# Side-chain swaps in a minibinder against a DUF1007 family protein

The target was a DUF1007 family protein from Rhodobacterales, possibly a single domain of it.

Target sequence: MTVRMRKGLRAFGLAMAGVAMLSAKPALSHPHVFIDAGVEVIFDAGGQAEALRIEWAYDELFSLVVIEEQGLDPDMDGVLTEAENAAINGFDMEWDADFPGDTYALSGETPLALSRPAESSARYEGGRLISTHLRRFETPVAMTAPLVVQVYDPGFYTSYVIAKATTLTGSPPEGCEAVIYEPDRAAADAILAQALEEYAGEDAEFPAIGAAYAEEVRITCPAP

Starting minibinder, 86 residues: MSESEHLVEVYRLLKPRIEEFKNLDDIREFLRSHGLKLSGSQFFQVIFALWISNPEKPDIFSGFFKDDDSIFRRLLRRVFSLFRFR

In silico complex, binder last:
Amino acid sequence: MTVRMRKGLRAFGLAMAGVAMLSAKPALSHPHVFIDAGVEVIFDAGGQAEALRIEWAYDELFSLVVIEEQGLDPDMDGVLTEAENAAINGFDMEWDADFPGDTYALSGETPLALSRPAESSARYEGGRLISTHLRRFETPVAMTAPLVVQVYDPGFYTSYVIAKATTLTGSPPEGCEAVIYEPDRAAADAILAQALEEYAGEDAEFPAIGAAYAEEVRITCPAP
Amino acid sequence: MSESEHLVEVYRLLKPRIEEFKNLDDIREFLRSHGLKLSGSQFFQVIFALWISNPEKPDIFSGFFKDDDSIFRRLLRRVFSLFRFR
Repeated sequence: MTVRMRKGLRAFGLAMAGVAMLSAKPALSHPHVFIDAGVEVIFDAGGQAEALRIEWAYDELFSLVVIEEQGLDPDMDGVLTEAENAAINGFDMEWDADFPGDTYALSGETPLALSRPAESSARYEGGRLISTHLRRFETPVAMTAPLVVQVYDPGFYTSYVIAKATTLTGSPPEGCEAVIYEPDRAAADAILAQALEEYAGEDAEFPAIGAAYAEEVRITCPAP
Repeated sequence: MSESEHLVEVYRLLKPRIEEFKNLDDIREFLRSHGLKLSGSQFFQVIFALWISNPEKPDIFSGFFKDDDSIFRRLLRRVFSLFRFR
């Protein structure tokens, strides 16, 4: 079972380091793509977390742009044939070399390495592109500390929400719980507002404030 | 009608006409005259979609989006090859 909770005292703010900019124009590079994310944690037979399956459900407008770029006709009932869905599989798998997938995993506070994406799927449903991909942990993760999965774009060009219950599959230890934490929105909005005032205009060096909007899920398991 | 369906309708209406507008205010007036309302955030979401989908990058976007790889790469990192070389 997954519950949503606010990230109260754990809100992470970026240092205020920029020079104040008095330009009246807000930066237009802030989120223009909206993704509803889903997280599945897959456990091996020994009760260690071995992989994540990530779902990305793109907003309808971005979905339409992608469908059009694939040469598909979005006027067909909003439904693609099985062959057309197979043809779009992999549309979001050509990551640039340093893209971390906007997904970050920690055991307690220790960062965990995730593989490049694999085993992708895609479908177009209800006007939305919905994809999944697998990210394997480099080393299976023993559940001796909370497993934390964060979803965010550091540049805040893509906005993520963990929009569905996090599922635990395979052989999770008994009694594991997954809890989704939302950011402190007021604190995050204040950080964004300050950053926009300091970098108003077309500055390419927009500060990496996306962490303030990060949603995360924490998976905790009882001690044996 | 859902907000997402509304945005898609506005996008589809504007896309074939994008060369008819001299600036973003022309687009706002066009929408107003057709009874189509967008919040400020929704308007720029539509303008971004029009920008990435148009390889010509009309002058009406000048001052709002840079036509360089770094911004394009940051926004489209998982699909950047799809849009980059049209």

The site comprised a target helix bearing nonpolar Leu61, Phe62, Leu64 and Val65, neighbouring aromatic residues such as His32, Phe91 and Tyr157, and an acidic loop around Asp96. The binder met it mainly with helices 1, 3 and 4. All structures and binding outcomes here were computed predictions, not laboratory measurements.

## V8I+F85V

Binder Val8, in helix 1, lay against target Glu60, while Phe85, in the binder's tail, had no lasting partner. For the V8I+F85V variant, predicted affinity improved, and it became the running best. Ile8 reached target Leu61 and Leu64 as well as Glu60, and Val85 remained free. The extra carbon plausibly covered more of the nonpolar helix face, although neither swap was tested alone.

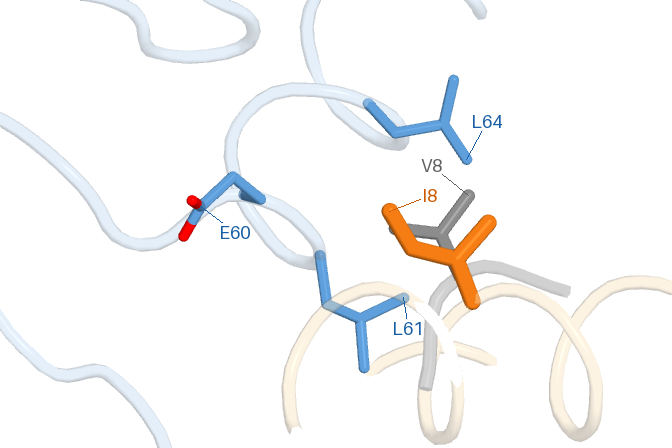
V8I beside target Glu60, Leu61 and Leu64, with the old side chain gray, the new one orange and target residues blue. Here and below, any dashes link polar atoms that lie close in one sampled model; the discussion ignores those that don't recur across predictions.

## S33K+F44D

Binder Ser33, in helix 2, made no regular contact, whereas Phe44, in helix 3, rested on target His30. The binder with S33K+F44D was predicted to be comparable to the running best and was not kept. Asp44 touched target Pro26 and hydrogen-bonded to His30, perhaps compensating for the missing ring. Lys33 found no partner.

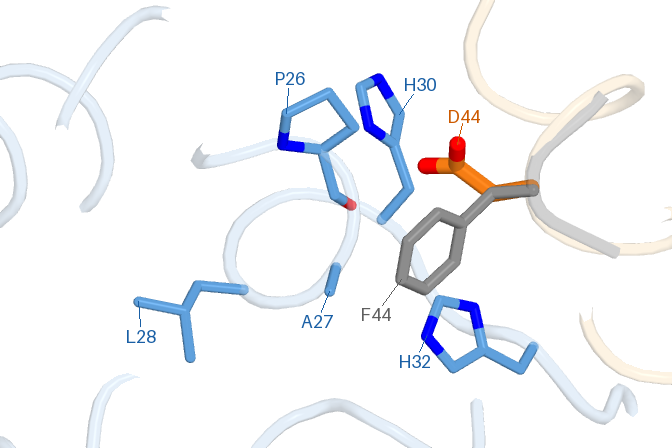
F44D with target Pro26, His30 and His32.

## L75F

Leu75, in binder helix 4, touched target His32 and Tyr157. When introduced into this binder, L75F improved predicted binding, and it was carried forward. In a shifted pose, Phe75 kept both partners and added target Val33, while binder Phe72 met target Tyr157 and binder Val79 met target Phe62. A broad ring probably filled this aromatic surface better than leucine had.

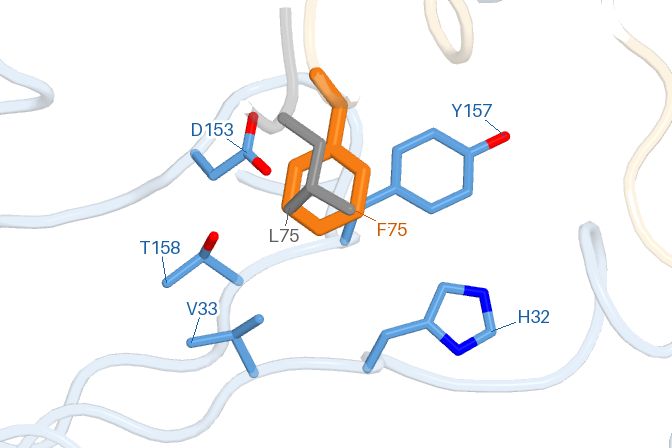
L75F among target His32, Val33 and Tyr157.

## S81K

Binder Ser81, in helix 4, only grazed target Phe91 and Glu94. With S81K, expected affinity stayed put, and so did the running best. Lys81 lay along target Glu94 and formed a salt bridge with Asp96 in the same loop. Such a pair may only repay the cost of shedding water and restraining a flexible side chain.

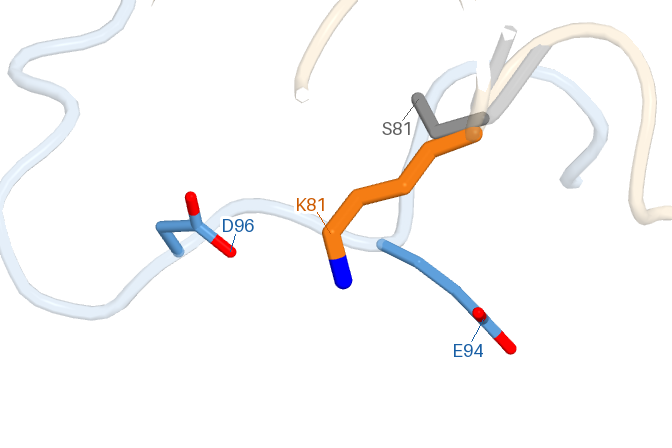
S81K near target Glu94 and Asp96.

## F75L+R86Q

Binder Phe75 contacted target His32, Val33 and Tyr157, and the tail's Arg86 formed a salt bridge with target Glu94. When both swaps were made, modelled binding went down, and they were discarded. The binder moved, Leu75 merely brushed target Val33 and Thr158, and Gln86 was disengaged. Losing the ring probably hurt, consistent with L75F, though the lost charge pair may have contributed.

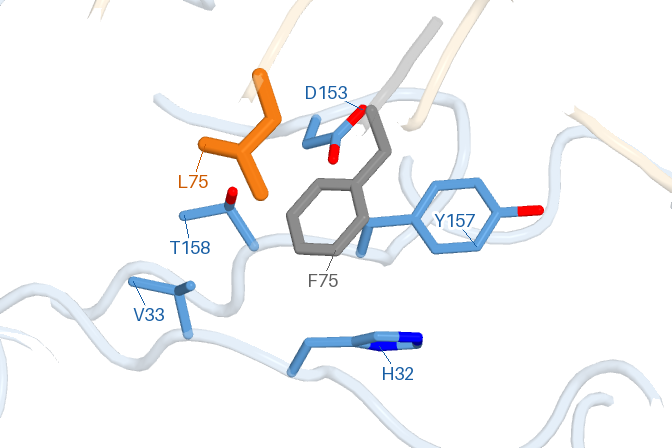
F75L with target His32, Val33, Tyr157 and Thr158.

## V46I+K66E

Val46, in binder helix 3, skimmed target Leu61, and Lys66, in a binder loop, sat near the similarly charged target Lys25. For this variant, computed affinity held steady, and neither swap was kept. Ile46 still hardly reached Leu61, and Glu66 formed no lasting contact. The repulsion it removed had presumably mattered little.

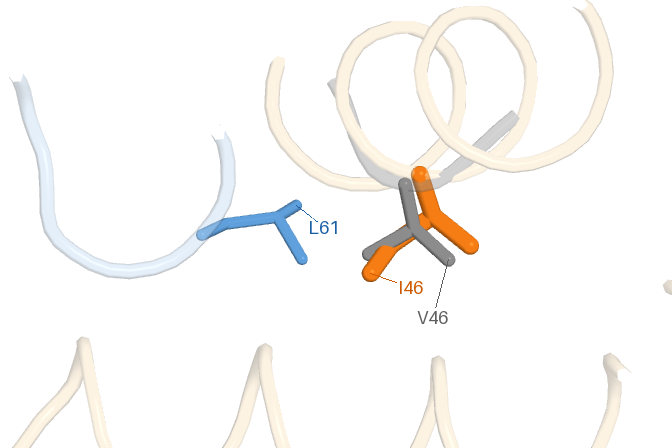
V46I next to target Leu61.

## R78V

Arg78, in binder helix 4, hydrogen-bonded to the backbone of target Asp92 and leaned on target Phe99. The R78V binder was a comparable hit in the prediction, so arginine stayed. In an altered pose, Val78 touched target Phe62, Phe91 and Asp92, and its backbone hydrogen-bonded to Gln70. New nonpolar contacts may have balanced those that arginine had supplied.

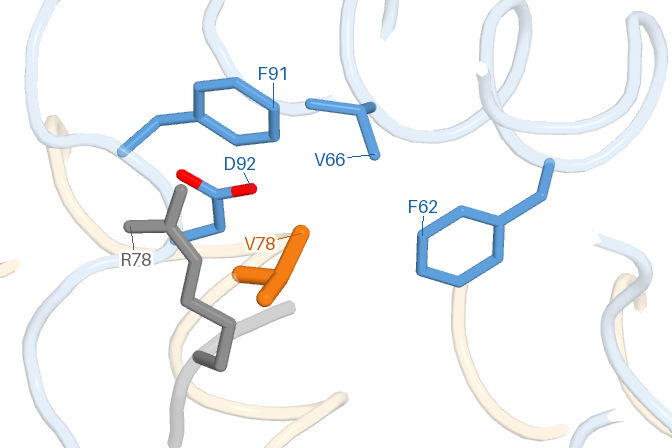
R78V near target Phe62, Val66, Phe91 and Asp92, with the old binder laid onto the new pose.

## V79G+R86F

Binder Val79, in helix 4, sat against target Phe62, while binder Arg86 paired with target Glu94. Introducing V79G+R86F severely impaired predicted binding, and the variant was dropped. Gly79 made a backbone hydrogen bond with target Glu94 and Phe86 had no stable partner. As the binder repositioned, its Leu82 lost target Tyr58 and Phe62. Glycine offers no side chain for packing and tends to destabilize helices, a likely cause that could not be separated from the loss of Arg86.

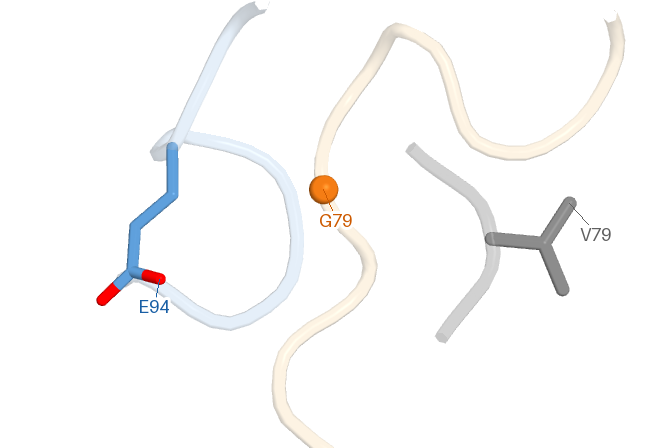
V79G near target Glu94, with the old binder superimposed on the new pose.

## I52S

Ile52, in binder helix 3, nestled against target Phe62 and Val65. With I52S, expected affinity decreased, and isoleucine was retained. Ser52 scarcely reached either residue, and in the changed pose binder Phe75 lost target His32 and Tyr157. Serine was probably too small and polar for this hydrophobic patch.

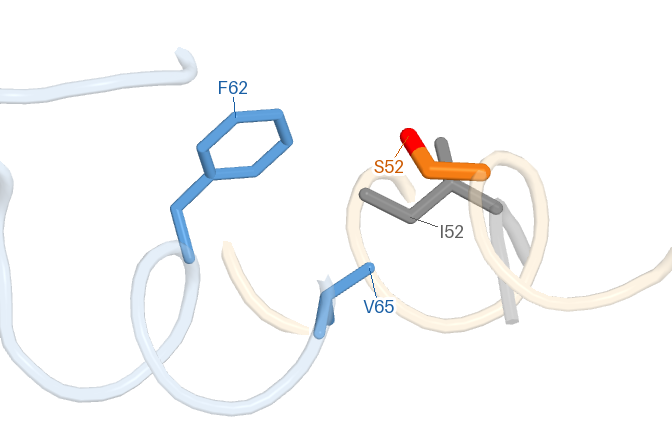
I52S facing target Phe62 and Val65.

## F75S

The ring of binder Phe75 spanned target His32, Val33 and Tyr157. When F75S was made, predicted binding went down, leaving the running best unchanged. The binder settled differently, with Ser75 making only glancing contact with target Tyr157 and Thr158. Together with the leucine results, this suggested that the position needed a large, flat side chain.

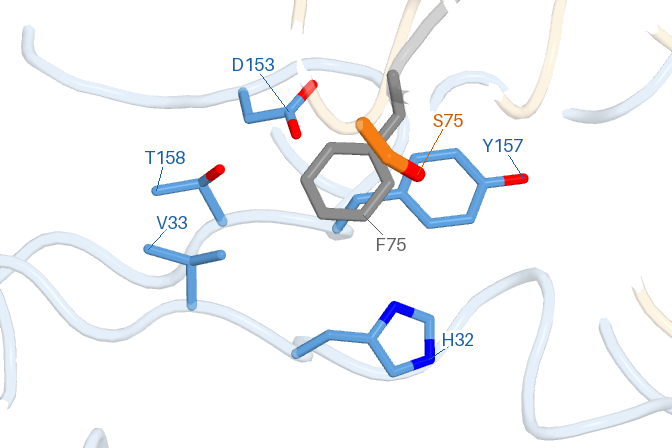
F75S among target His32, Val33, Tyr157 and Thr158.

## F48Y

Phe48, in binder helix 3, lay on target His32. For the F48Y variant, computed affinity declined, and the swap was rejected. Tyr48 touched target His32 and Val33, but the binder shifted: its Phe44 and Phe64 left target Pro26, and its Ile71 left target Tyr157. Accommodating the hydroxyl may have cost more packing than new hydrogen bonds from binder Ser70 could repay.

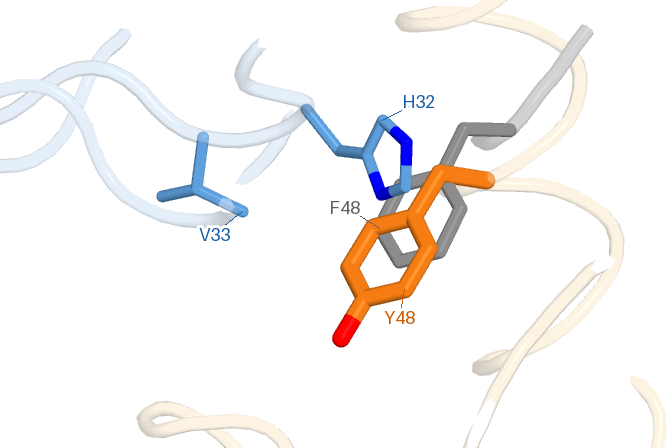
F48Y beside target His32 and Val33.

## F44K+Q45D

In binder helix 3, Phe44 touched target Pro26 and Gln45 touched target Phe34. The binder with F44K+Q45D was a weaker predicted hit than the running best and was set aside. The pose changed, and both new residues made only faint contacts around target His32. Aspartate, shorter than glutamine and charged, probably suited the Phe34 ring poorly, though Lys44 may have shared the blame.

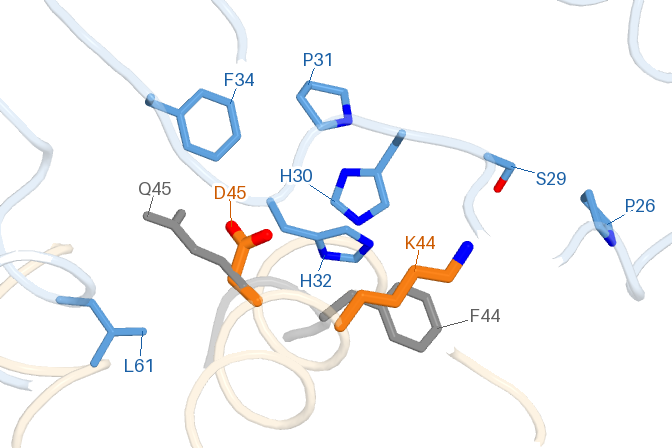
F44K+Q45D with target Pro26, Ser29, His32 and Phe34.

## S81F+L82S

Binder Ser81 was marginal to the interface, but its neighbour Leu82 contacted target Tyr58, Phe62, Phe91 and Asp92, with a backbone hydrogen bond to Gln70. Introduced together, these swaps impaired modelled binding and were not kept. Phe81 found no regular partner, Ser82 only brushed target Phe91, and binder Ile52 lost target Phe62 and Val65. Emptying the aromatic pocket around position 82 seemed the likelier cause, although neither swap was isolated.

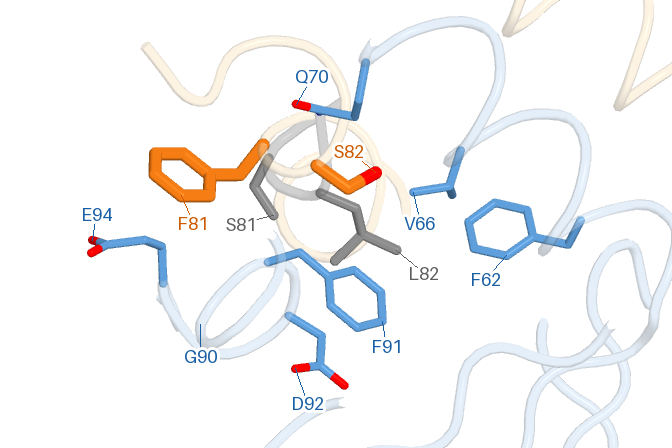
S81F+L82S with target Phe62, Gln70, Phe91 and Glu94.

## F64M

Phe64, in a binder loop, rested against target Pro26. After F64M, expected affinity stayed put, and phenylalanine remained. Met64 made only slight contact with the proline, suggesting that this peripheral interaction contributed little.

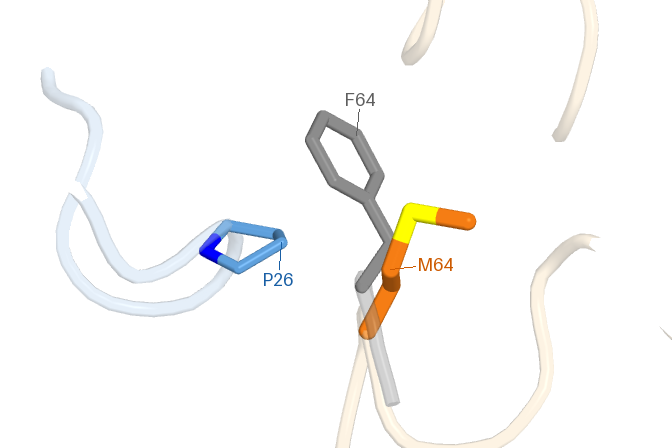
F64M next to target Pro26.

## F44N

Binder Phe44 also leaned on target Pro26. Making F44N left predicted binding about level, and the running best stood. Asn44 grazed target His30 and His32, and binder Phe64 lost the proline too. As the earlier aspartate variant had suggested, a ring at position 44 appeared dispensable.

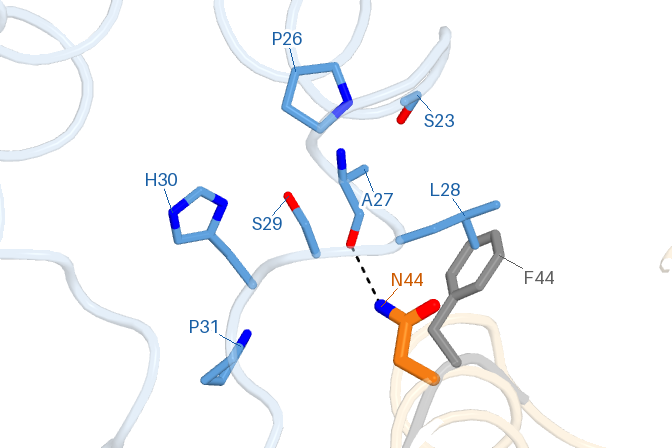
F44N near target Pro26, Ser29 and His30.

## L82M

Binder Leu82 occupied the pocket formed by target Tyr58, Phe62, Phe91 and Asp92. For the L82M variant, predicted affinity improved, and it became the running best. Met82 preserved those contacts and the backbone hydrogen bond to target Gln70, and also reached target Val66. Its longer, unbranched side chain probably fitted the pocket more fully. Elsewhere, binder Arg74 gained a salt bridge with target Asp98, while binder Arg12 lost one with target Glu68.

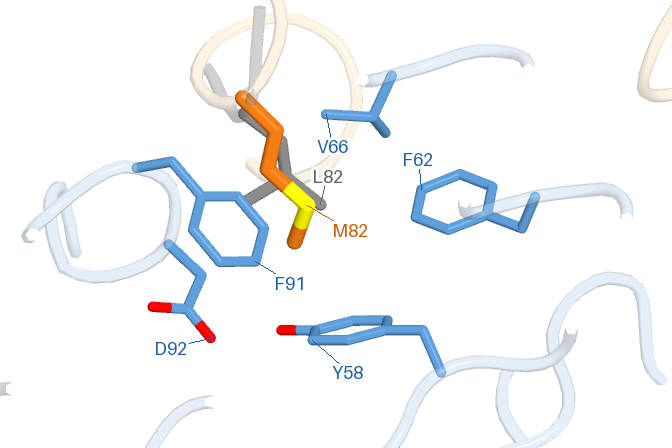
L82M among target Tyr58, Phe62, Val66, Phe91 and Asp92.

## The final design: V8I+L75F+L82M+F85V

This last running best was the best overall, and was predicted to bind far better than the starting design.

Final sequence: MSESEHLIEVYRLLKPRIEEFKNLDDIREFLRSHGLKLSGSQFFQVIFALWISNPEKPDIFSGFFKDDDSIFRRFLRRVFSMFRVR

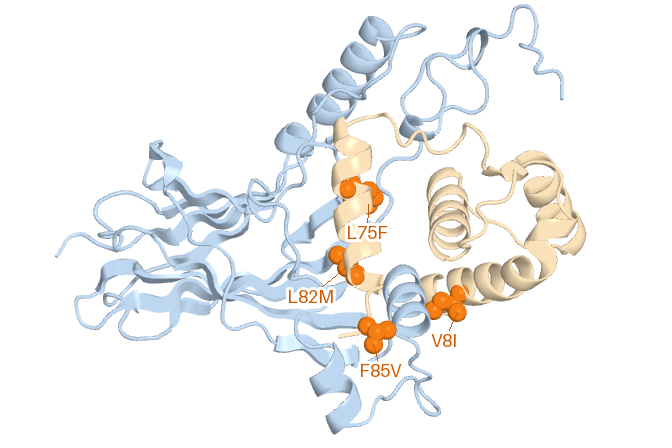
The final complex, with the target pale blue, the binder pale orange and the side chains changed by V8I+L75F+L82M+F85V as orange spheres.

## What this target wants from a binder

The predictions favored well-fitted nonpolar side chains at the heart of the interface. Single swaps gave the clearest evidence: an aromatic ring at binder position 75 against target Val33 and Tyr157, methionine at 82 in the pocket lined by target Tyr58, Phe62 and Phe91, a bulky aliphatic residue at 52 over target Phe62 and Val65, and phenylalanine rather than tyrosine at 48 beside target His32. Paired swaps gave less certain support to binder Ile8, Gln45, Val79 and Arg86.

Basic binder residues, including Lys15, Arg74 and Arg77, complemented the acidic rim, but a further salt bridge from position 81 brought no predicted gain. Binder positions 33, 44, 46, 64, 66 and 78 each tolerated a swap without benefit. The changes to avoid, by these predictions, were serine at 52 or 75, an added hydroxyl at 48 and, probably, glycine at 79, serine at 82 and aspartate at 45.